The target is a bacterial antitoxin of the YwqK family, or possibly one domain of it.

Target sequence: MEINKVYGTLDGSWTKWYADGKKEEEGKYKGGIKVGTWSRFSMAGTIVEEWNYDTKGRNLYEITYYDNGTVKEYRVFFSKTIQEYNVDGSIKGDKIPFN

Starting design, an 80-residue minibinder: DEELLRFLNENPEGLDDEDMIEANILFRILKRRRKVIRRLKSSGSSSESQDAEIARLERNYRKIMGKFQRLMKRIEKKLQ

Structure prediction before any mutation:
């Protein structure tokens, strides 16, 4: 089996693949830094995590997911808050701070 | 609306407003949950527990959609 390890570099789309050809991670670079939305996937092909960078490479937010693909929590770095969710998609309590 | 959604997808560099950050997050959550619901419906499997799971996911999807729509209206007003 031929493995495609890295596609895209420096400026533009970037993709990392598992050995079986499913996406492991993808996002964009601009000027050698990560920008925009980045995504990581399980070996089963389900979304595990998404995170976002501004044009200066600052991390704006992160989202993690349950195995069924529904949101588990998100973190907002601007306000330093976390919102959690139950697996059925309902909100799990109030937003909480983090350090 | 679709124009503001396209802007958020294409211009992440404008995400220094808390409302815009929240809108982008909610948009991602809605997009991912839509995929989950479509996958469950298209599986061809039907059971009471799966139907209940779909119903809960759809109900909670509508709640997030309402929050997203109110937030997008607030953002749209700021841009006028």
């Amino acid at each position: 089996m031929e493995i495609n390890k890295v596609y895209g570099t420096l400026d533009g789309s970037w993709t990392k693949w598992y050995a079986d050809g499913k996406k492991e991670e993808e996002g964009k670079y601009k000027g050698g830094i990560k920008v925009g939305t980045w995504s990581r996937f399980s070996m089963a092909g389900t979304i595990v995590e998404e995170w976002n960078y501004d044009t200066k490479g600052r991390n704006l937010y992160e989202i993690t997911y349950y195995d069924n693909g529904t949101v588990k929590e998100y973190r907002v770095f601007f306000s330093k808050t976390i919102q959690e969710y139950n697996v059925d998609g309902s909100i799990k309590g109030d937003k909480i701070p983090f350090n | 609306d679709e124009e503001l959604l396209r802007f958020l997808n294409e211009n992440p560099e404008g995400l220094d407003d808390e409302d815009m950050i929240e809108a982008n997050i909610l948009f991602r959550i809605l997009k991912r949950r839509r995929k989950v619901i479509r996958r469950l419906k298209s599986s061809g499997s039907s059971s009471e527990s799966q139907d209940a799971e779909i119903a809960r996911l759809e109900r909670n999807y509508r709640k997030i959609m309402g929050k997203f729509q109110r937030l997008m209206k607030r953002i749209e007003k700021k841009l006028q």

The site is a face of strands bordered by loops. The binder's second helix lies across target Y61, I63, Y65, V71 and Y74, with target E50 and K95 offering charged partners, while its third helix meets the loop around target D88. All structures here are predicted, and every binding outcome is computed from those models, not measured.

Each candidate carries mutations in the binder and is compared with the reference, the best design so far, which is initially the starting design.

What happens when L15P, E18D, E22D and R32K are made together?

Prediction: The combination is severely damaging. Originally, binder L15 rests on target L60, E18 on target F78, E22 on target Y74 and K95, and R32 on target I47, Y65 and E50. The candidate has no reliable placement. Proline restricts the backbone and the other mutations shorten charged side chains, but their effects cannot be separated.

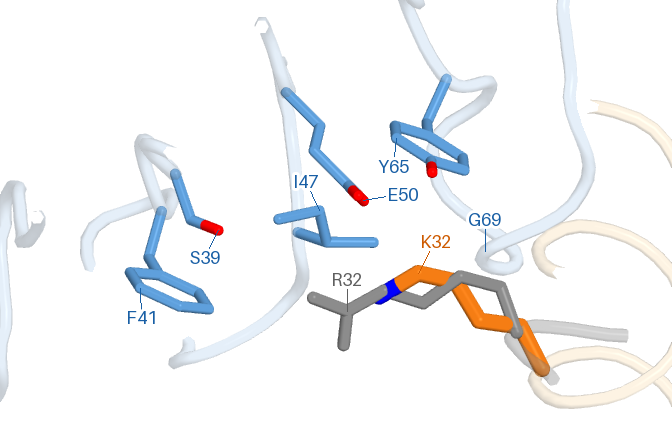
R32K near target I47, E50 and Y65, with the old side chain gray, the new one orange and target residues blue. Only one of the repeated predictions is pictured each time, with dashes for its possible hydrogen bonds; only those that persist from model to model count as bonds in the text.

How does I29A compare?

Prediction: Computed binding falls sharply. Binder I29, in the second helix, sits against target V71 and Y74, and with alanine the model finds no dependable binding arrangement. A methyl group probably cannot cover this hydrophobic patch.

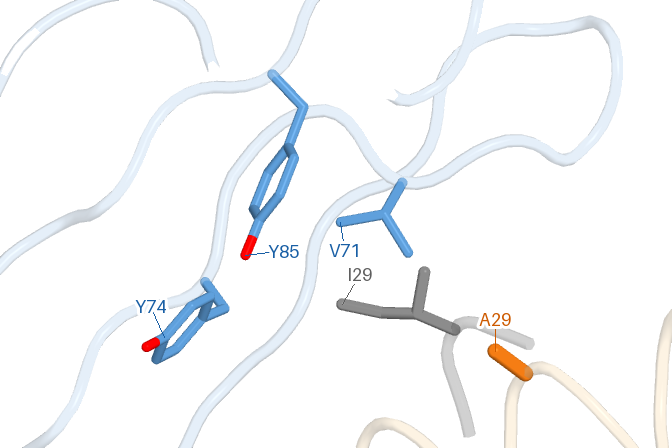
I29A beside target V71, Y74 and Y85.

What follows from E22D, N24Q, R32K and E53M?

Prediction: The set is tolerated, with little change. Binder D22 keeps the salt bridge to target K95 but loses target Y74. Q24 preserves the hydrogen bond to target Y61, K32 retains target E50 and Y65 while giving up I47, and M53 reaches target D88. Since E22D and R32K are accommodated here, suspicion for the first candidate shifts toward L15P or E18D.

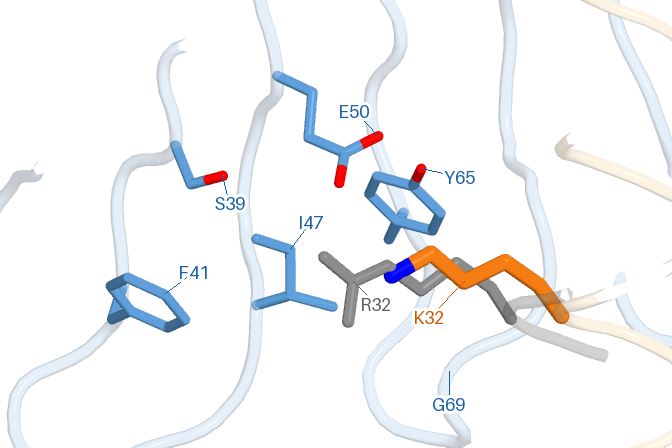
R32K with target I47, E50 and Y65.

What does R28Y do?

Prediction: It is strongly disfavored by the calculation. Binder R28, in the second helix, hydrogen-bonds to target T37 and lies against target I63. With tyrosine, no convincing complex emerges. A rigid, neutral ring may be a poor substitute for a flexible, charged chain that combines polar and nonpolar contacts.

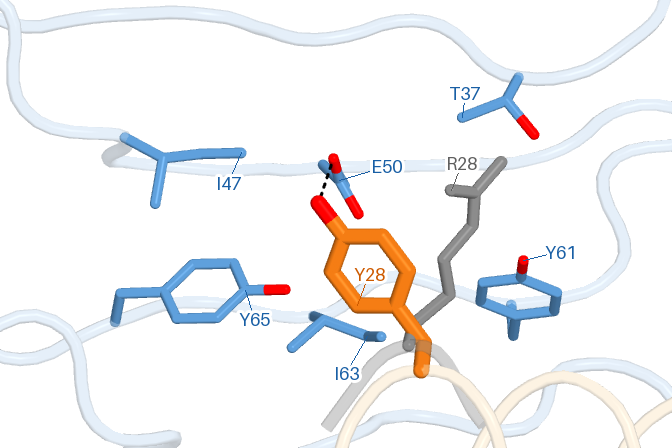
R28Y among target T37, E50, Y61 and I63.

And P12L, E22G, R28Y and I64K together?

Prediction: This candidate is predicted to bind far more weakly, and its position is unresolved. It replaces a loop proline touching target G36, removes the side chain serving target Y74 and K95, and adds a charge near target Y85. R28Y alone could account for the result, so little is learned about the others.

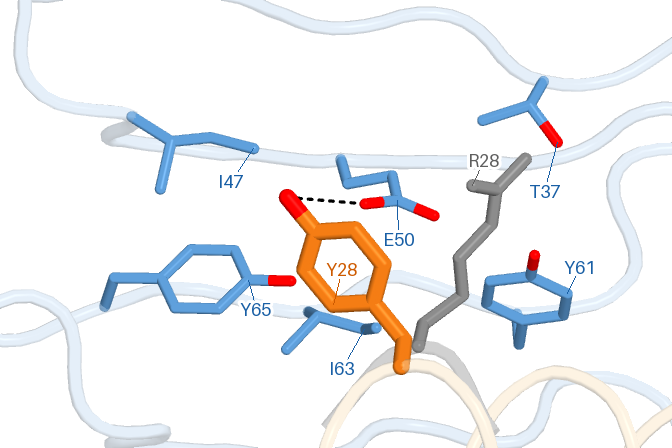
R28Y with target T37, I63 and Y65.

Does D51K make a difference?

Prediction: Computed binding stays about level. Neither aspartate nor lysine at this third-helix position makes a lasting contact with the target, which probably explains why reversing the charge matters so little.

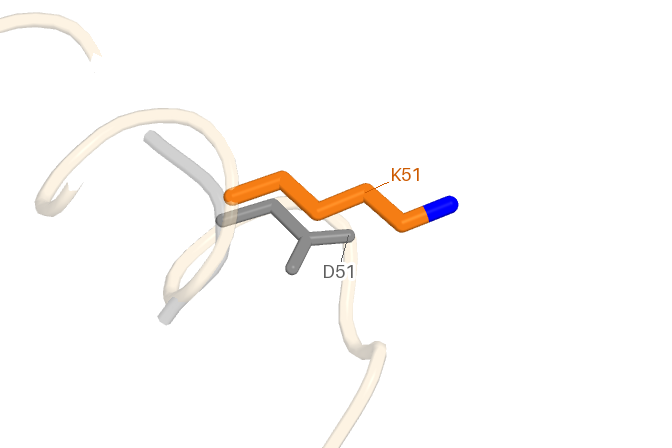
D51K, with no target residue close enough to be drawn.

What is the effect of E22Q?

Prediction: The mutation is predicted to be harmless, though no improvement. Glutamine has the reach of glutamate and keeps both the hydrogen bond and the packing with target Y74, while the salt bridge to target K95 disappears. That charge pair seems dispensable when the tyrosine contact remains.

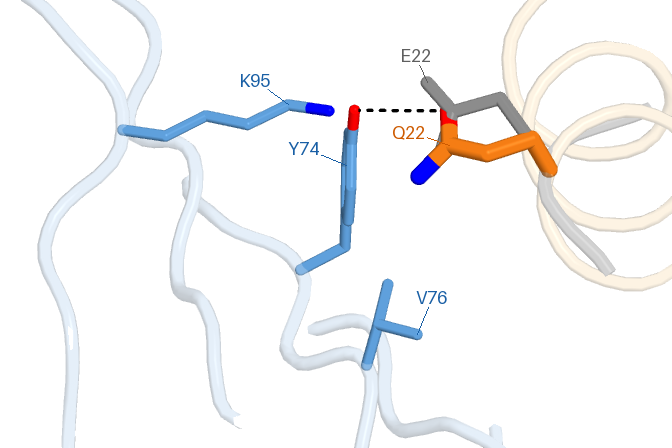
E22Q near target Y74, V76 and K95.

How does R32A fare?

Prediction: It is tolerated, leaving computed binding essentially unchanged. Alanine gives up the salt bridge to target E50 and the contact with target I47, but still touches target Y65. Binder I29 also picks up target Y85. The arginine's long reach apparently adds little on balance.

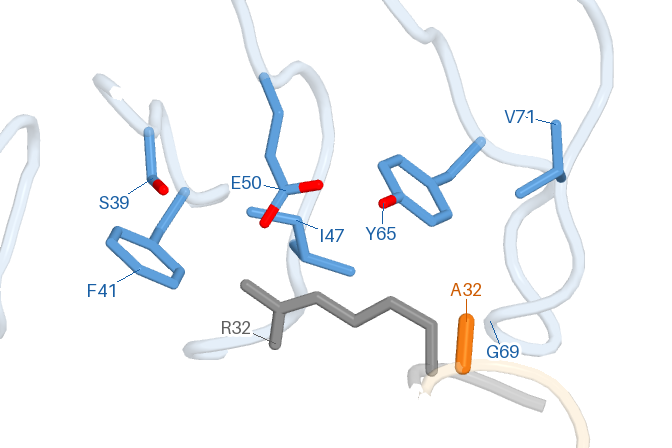
R32A facing target I47, E50 and Y65.

What about R33I?

Prediction: The mutation is predicted to be helpful, and this candidate becomes the reference. Binder R33, in the second helix, lies against target G89 and hydrogen-bonds to its backbone, whereas isoleucine only grazes target T70. The contacts do not explain the gain. Possibly a compact hydrophobic residue is easier to accommodate between the target's loops than a long charged one.

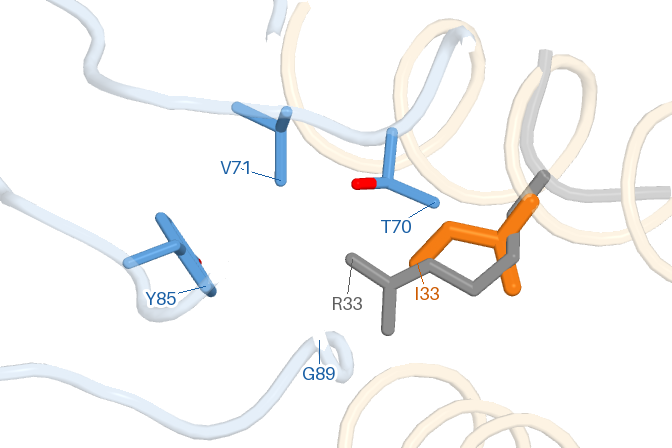
R33I among target T70, V71, Y85 and G89.

With I33 in place, what does V36K do?

Prediction: Computed binding goes down. Binder V36 rests against the loop at target G69 and T70, and lysine exchanges this for a hydrogen bond to the backbone of target N68. Binder E18 gains polar contacts with target T81 and K95, but R39 loses its bond to target N68, and R56 and L57 leave target D88. In this setting, the losses seem to outweigh the gains.

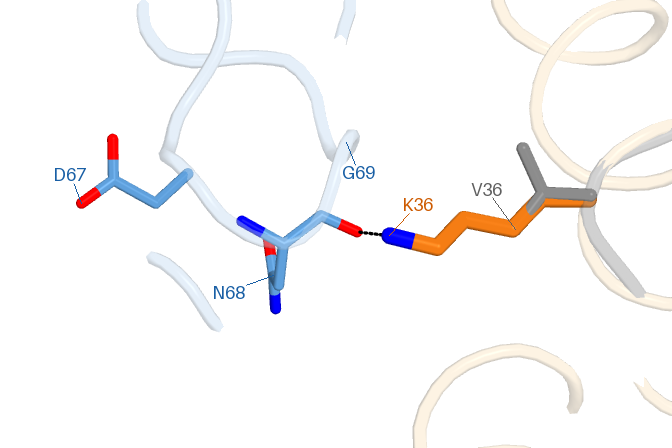
V36K near target D67, N68 and G69, with the old binder laid onto the new pose.

What comes of E13R, I25L, R28Y and L57A?

Prediction: Together they are very harmful to computed binding, and no trustworthy pose results. In the reference, binder E13 touches target T55, I25 sits among target Y61, I63 and Y74, and L57 meets target D88. R28 now bonds to target T37, Y61 and E50. Replacing it with tyrosine is again a sufficient explanation, so I25L cannot be judged separately.

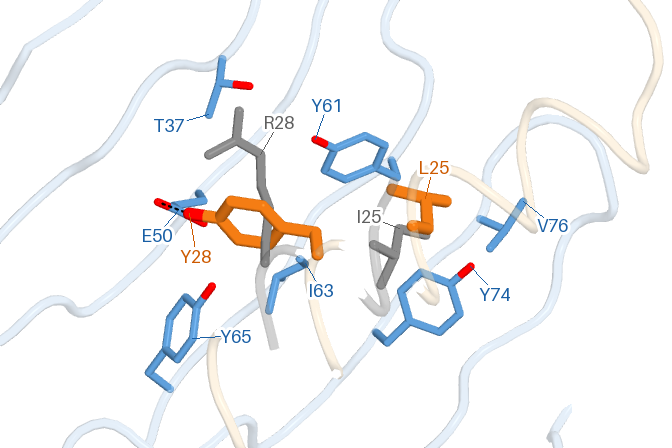
R28Y and I25L with target T37, E50, Y61, I63 and Y74.

How do I25Y, I29V, V36M and E53Q compare?

Prediction: The calculation strongly disfavors them and cannot settle on a placement. Tyrosine may crowd the space between target Y61, I63 and Y74, while valine may underfill that beside target V71, Y74 and Y85. Binder V36 also contacts the target, at G69 and T70, and E53 only brushes N68. No mutation can be singled out.

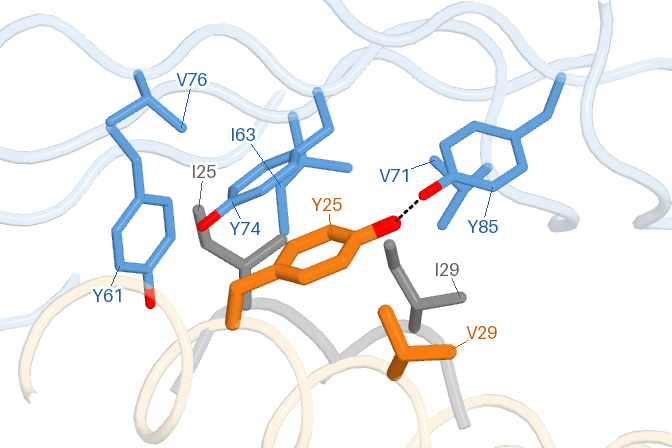
I25Y and I29V among target Y61, I63, V71, Y74 and Y85.

What happens with R32G?

Prediction: This candidate is predicted to bind more weakly. Glycine loses target I47, E50 and Y65, and the binder shifts, pulling I29 off target Y74 and V36 off target G69 and T70. Alanine was tolerated on the earlier reference, so the likely cost is the lost Y65 contact or glycine's poor support for a helix.

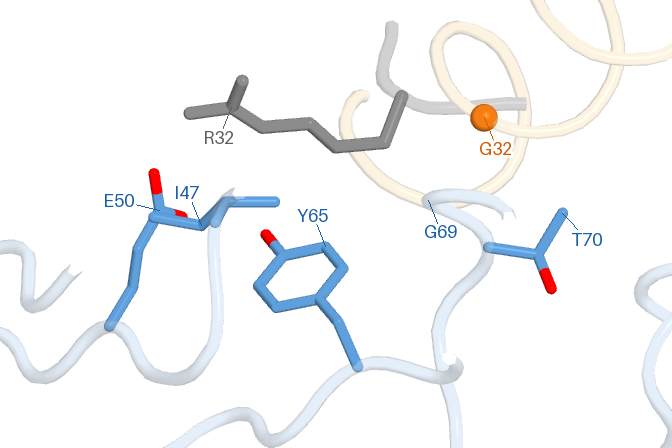
R32G beside target I47, E50, Y65 and G69.

What if I29V, R32A, I33V and I64V are combined?

Prediction: Computed binding drops steeply. Binder V29 keeps target V71 and Y85 but no longer reaches Y74. A32 and V33 merely skim the surface, V64 has no stable contact, and I25 loses target I63. Shrinking these side chains together probably leaves the interface loose, even though R32A alone was tolerated earlier.

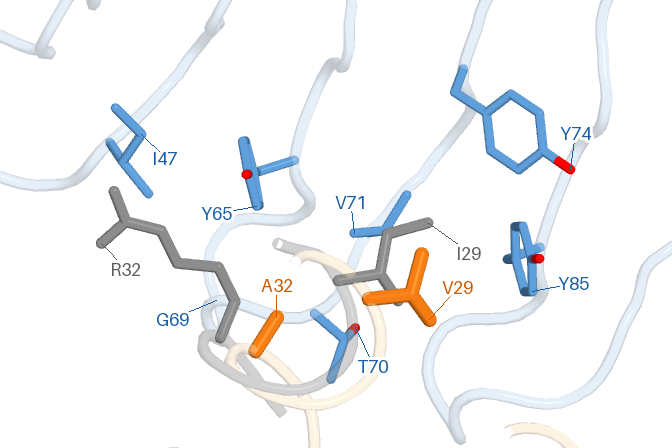
R32A and I29V with target Y65, V71, Y74 and Y85.

What do E18V, N24H, R32I and K67E produce?

Prediction: The set is predicted to be highly damaging. Yet binder V18 touches target F78 and S79, H24 keeps the hydrogen bond to target Y61, and E67 removes a positive charge near target K95. I32 retains target Y65 while losing I47 and E50, much as alanine did, and binder V36 and R56 slip from target G69 and D88. These modest changes do not explain so large a fall.

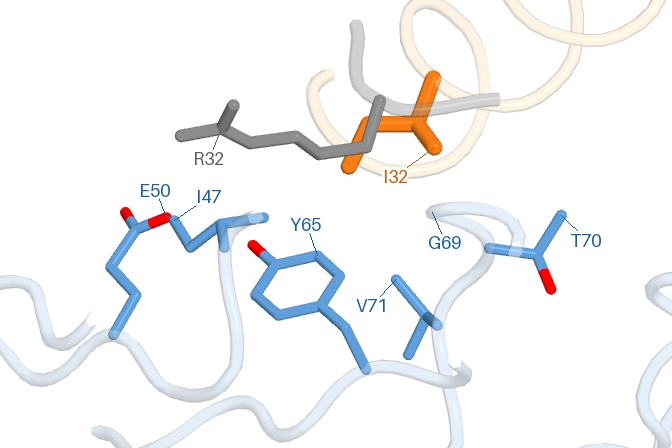
R32I near target I47, E50 and Y65.

What is the result of L4D, I21V, I33L and V36K?

Prediction: The combination is predicted to be advantageous and becomes the reference. In a shifted pose, binder V21 touches target V76 and F78 as well as Y61, L33 settles against target T70, and K36 lies along target N68 and bonds to its backbone. Binder E18 gains target T81 and K95, while position 4, in the first helix, stays out of contact. V36K alone was disfavored, so its effect may depend on its neighbors, or the other mutations may outweigh it.

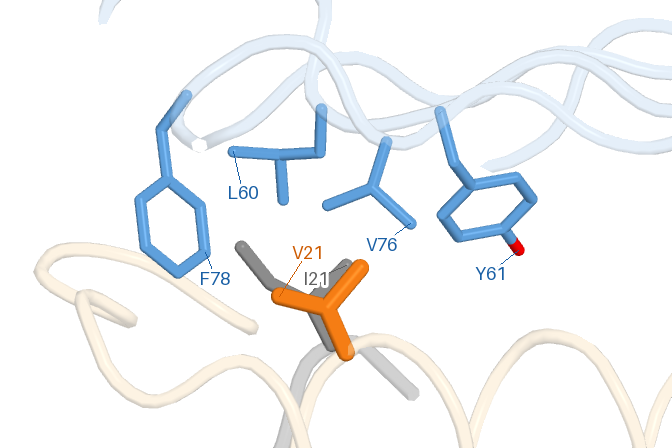
I21V among target L60, Y61, V76 and F78.

On this reference, what does K67R change?

Prediction: It is predicted to be harmless but no better, so lysine stays. Both side chains extend from the third helix onto target Y85 and I91. Arginine adds hydrogen bonds to target Q83 and Y85 but brings its charge close to target K95, and repulsion may cancel the benefit.

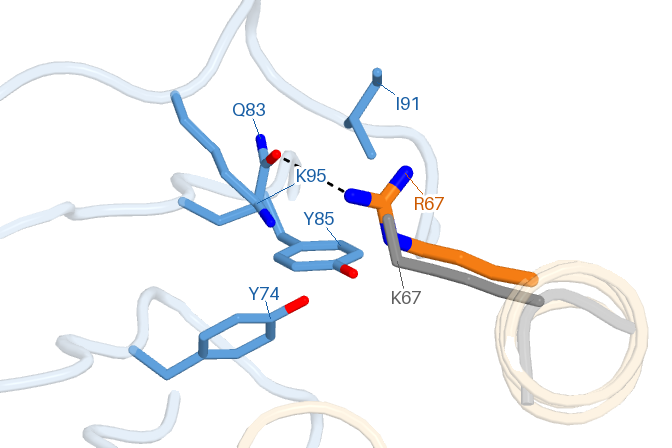
R67 replacing K67 near target Q83, Y85, I91 and K95.

How does I25V fare?

Prediction: It is predicted to bind much more weakly. Valine still touches target Y61, I63 and Y74, so its partners alone do not explain the drop. Elsewhere, binder E18 loses target T81 and K95, and L33 loses target T70. Removing just one carbon at this central position may change how the whole helix sits.

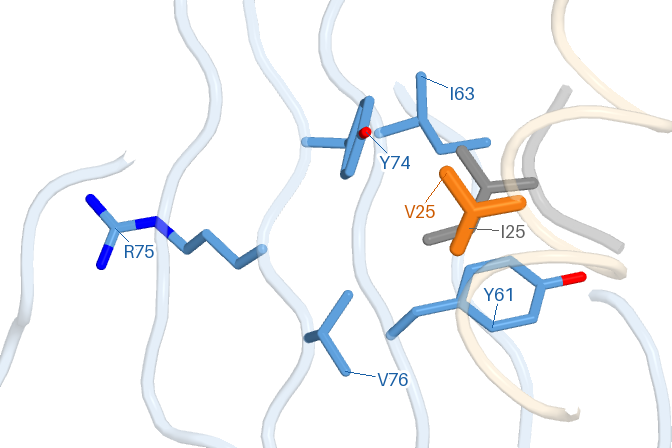
I25V among target Y61, I63, Y74 and V76.

What follows from E22D, L26V, K36R and E53R?

Prediction: Computed binding goes down sharply, with no well-defined complex. Binder E22 and L26 both contact target Y74 in the reference, and both are shortened, while K36R and E53R place arginines near target N68. Weaker coverage of the tyrosine or crowding at the loop could be responsible, but neither is isolated.

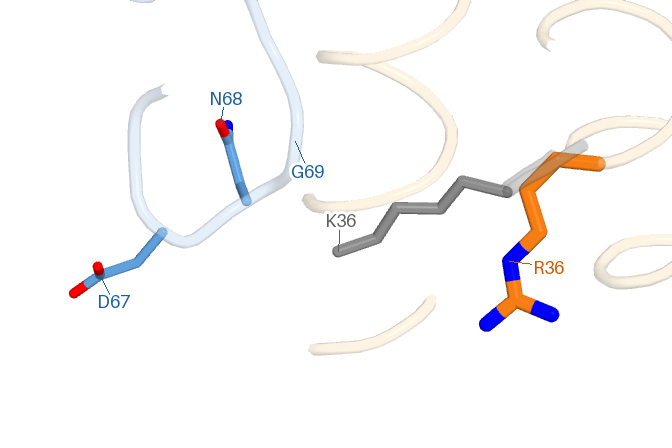
K36R near target D67, N68 and G69, with the variant laid onto the earlier design's pose.

The best design overall carries L4D, I21V, R33L and V36K relative to the start. It is predicted to bind far more tightly than the starting design, with a confidently modelled interface.

Its sequence: DEEDLRFLNENPEGLDDEDMVEANILFRILKRLRKKIRRLKSSGSSSESQDAEIARLERNYRKIMGKFQRLMKRIEKKLQ

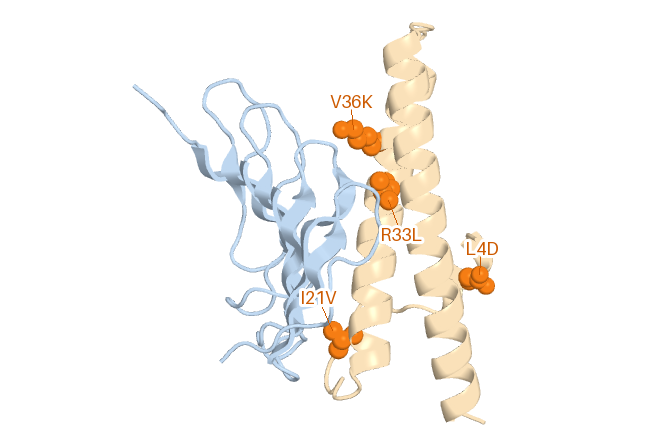
The final complex, with the target pale blue, the binder pale orange and side chains that differ from the start as orange spheres.

For this target, the predictions favor a helix with closely fitted hydrophobic side chains over the strands. Binder I25 and I29 carry the center, covering target Y61, I63, V71 and Y74, and shrinking either alone is strongly disfavored. Binder position 28 favors arginine, near target T37 and E50, and every candidate with tyrosine there does badly. At position 33, beside target T70, the predictions prefer a hydrophobic residue to arginine. V21, L33 and K36 are supported as part of a combination, without individual credit.

The polar edges appear more forgiving. Binder position 22 accepts glutamine, position 32 accepts alanine against target Y65, and position 67 takes lysine or arginine over target Y85 and I91. The calculations argue against glycine at 32, against adding K36 alone, and against trimming several interface side chains at once. In these models, preserving the central fit matters more than adding hydrogen bonds around it.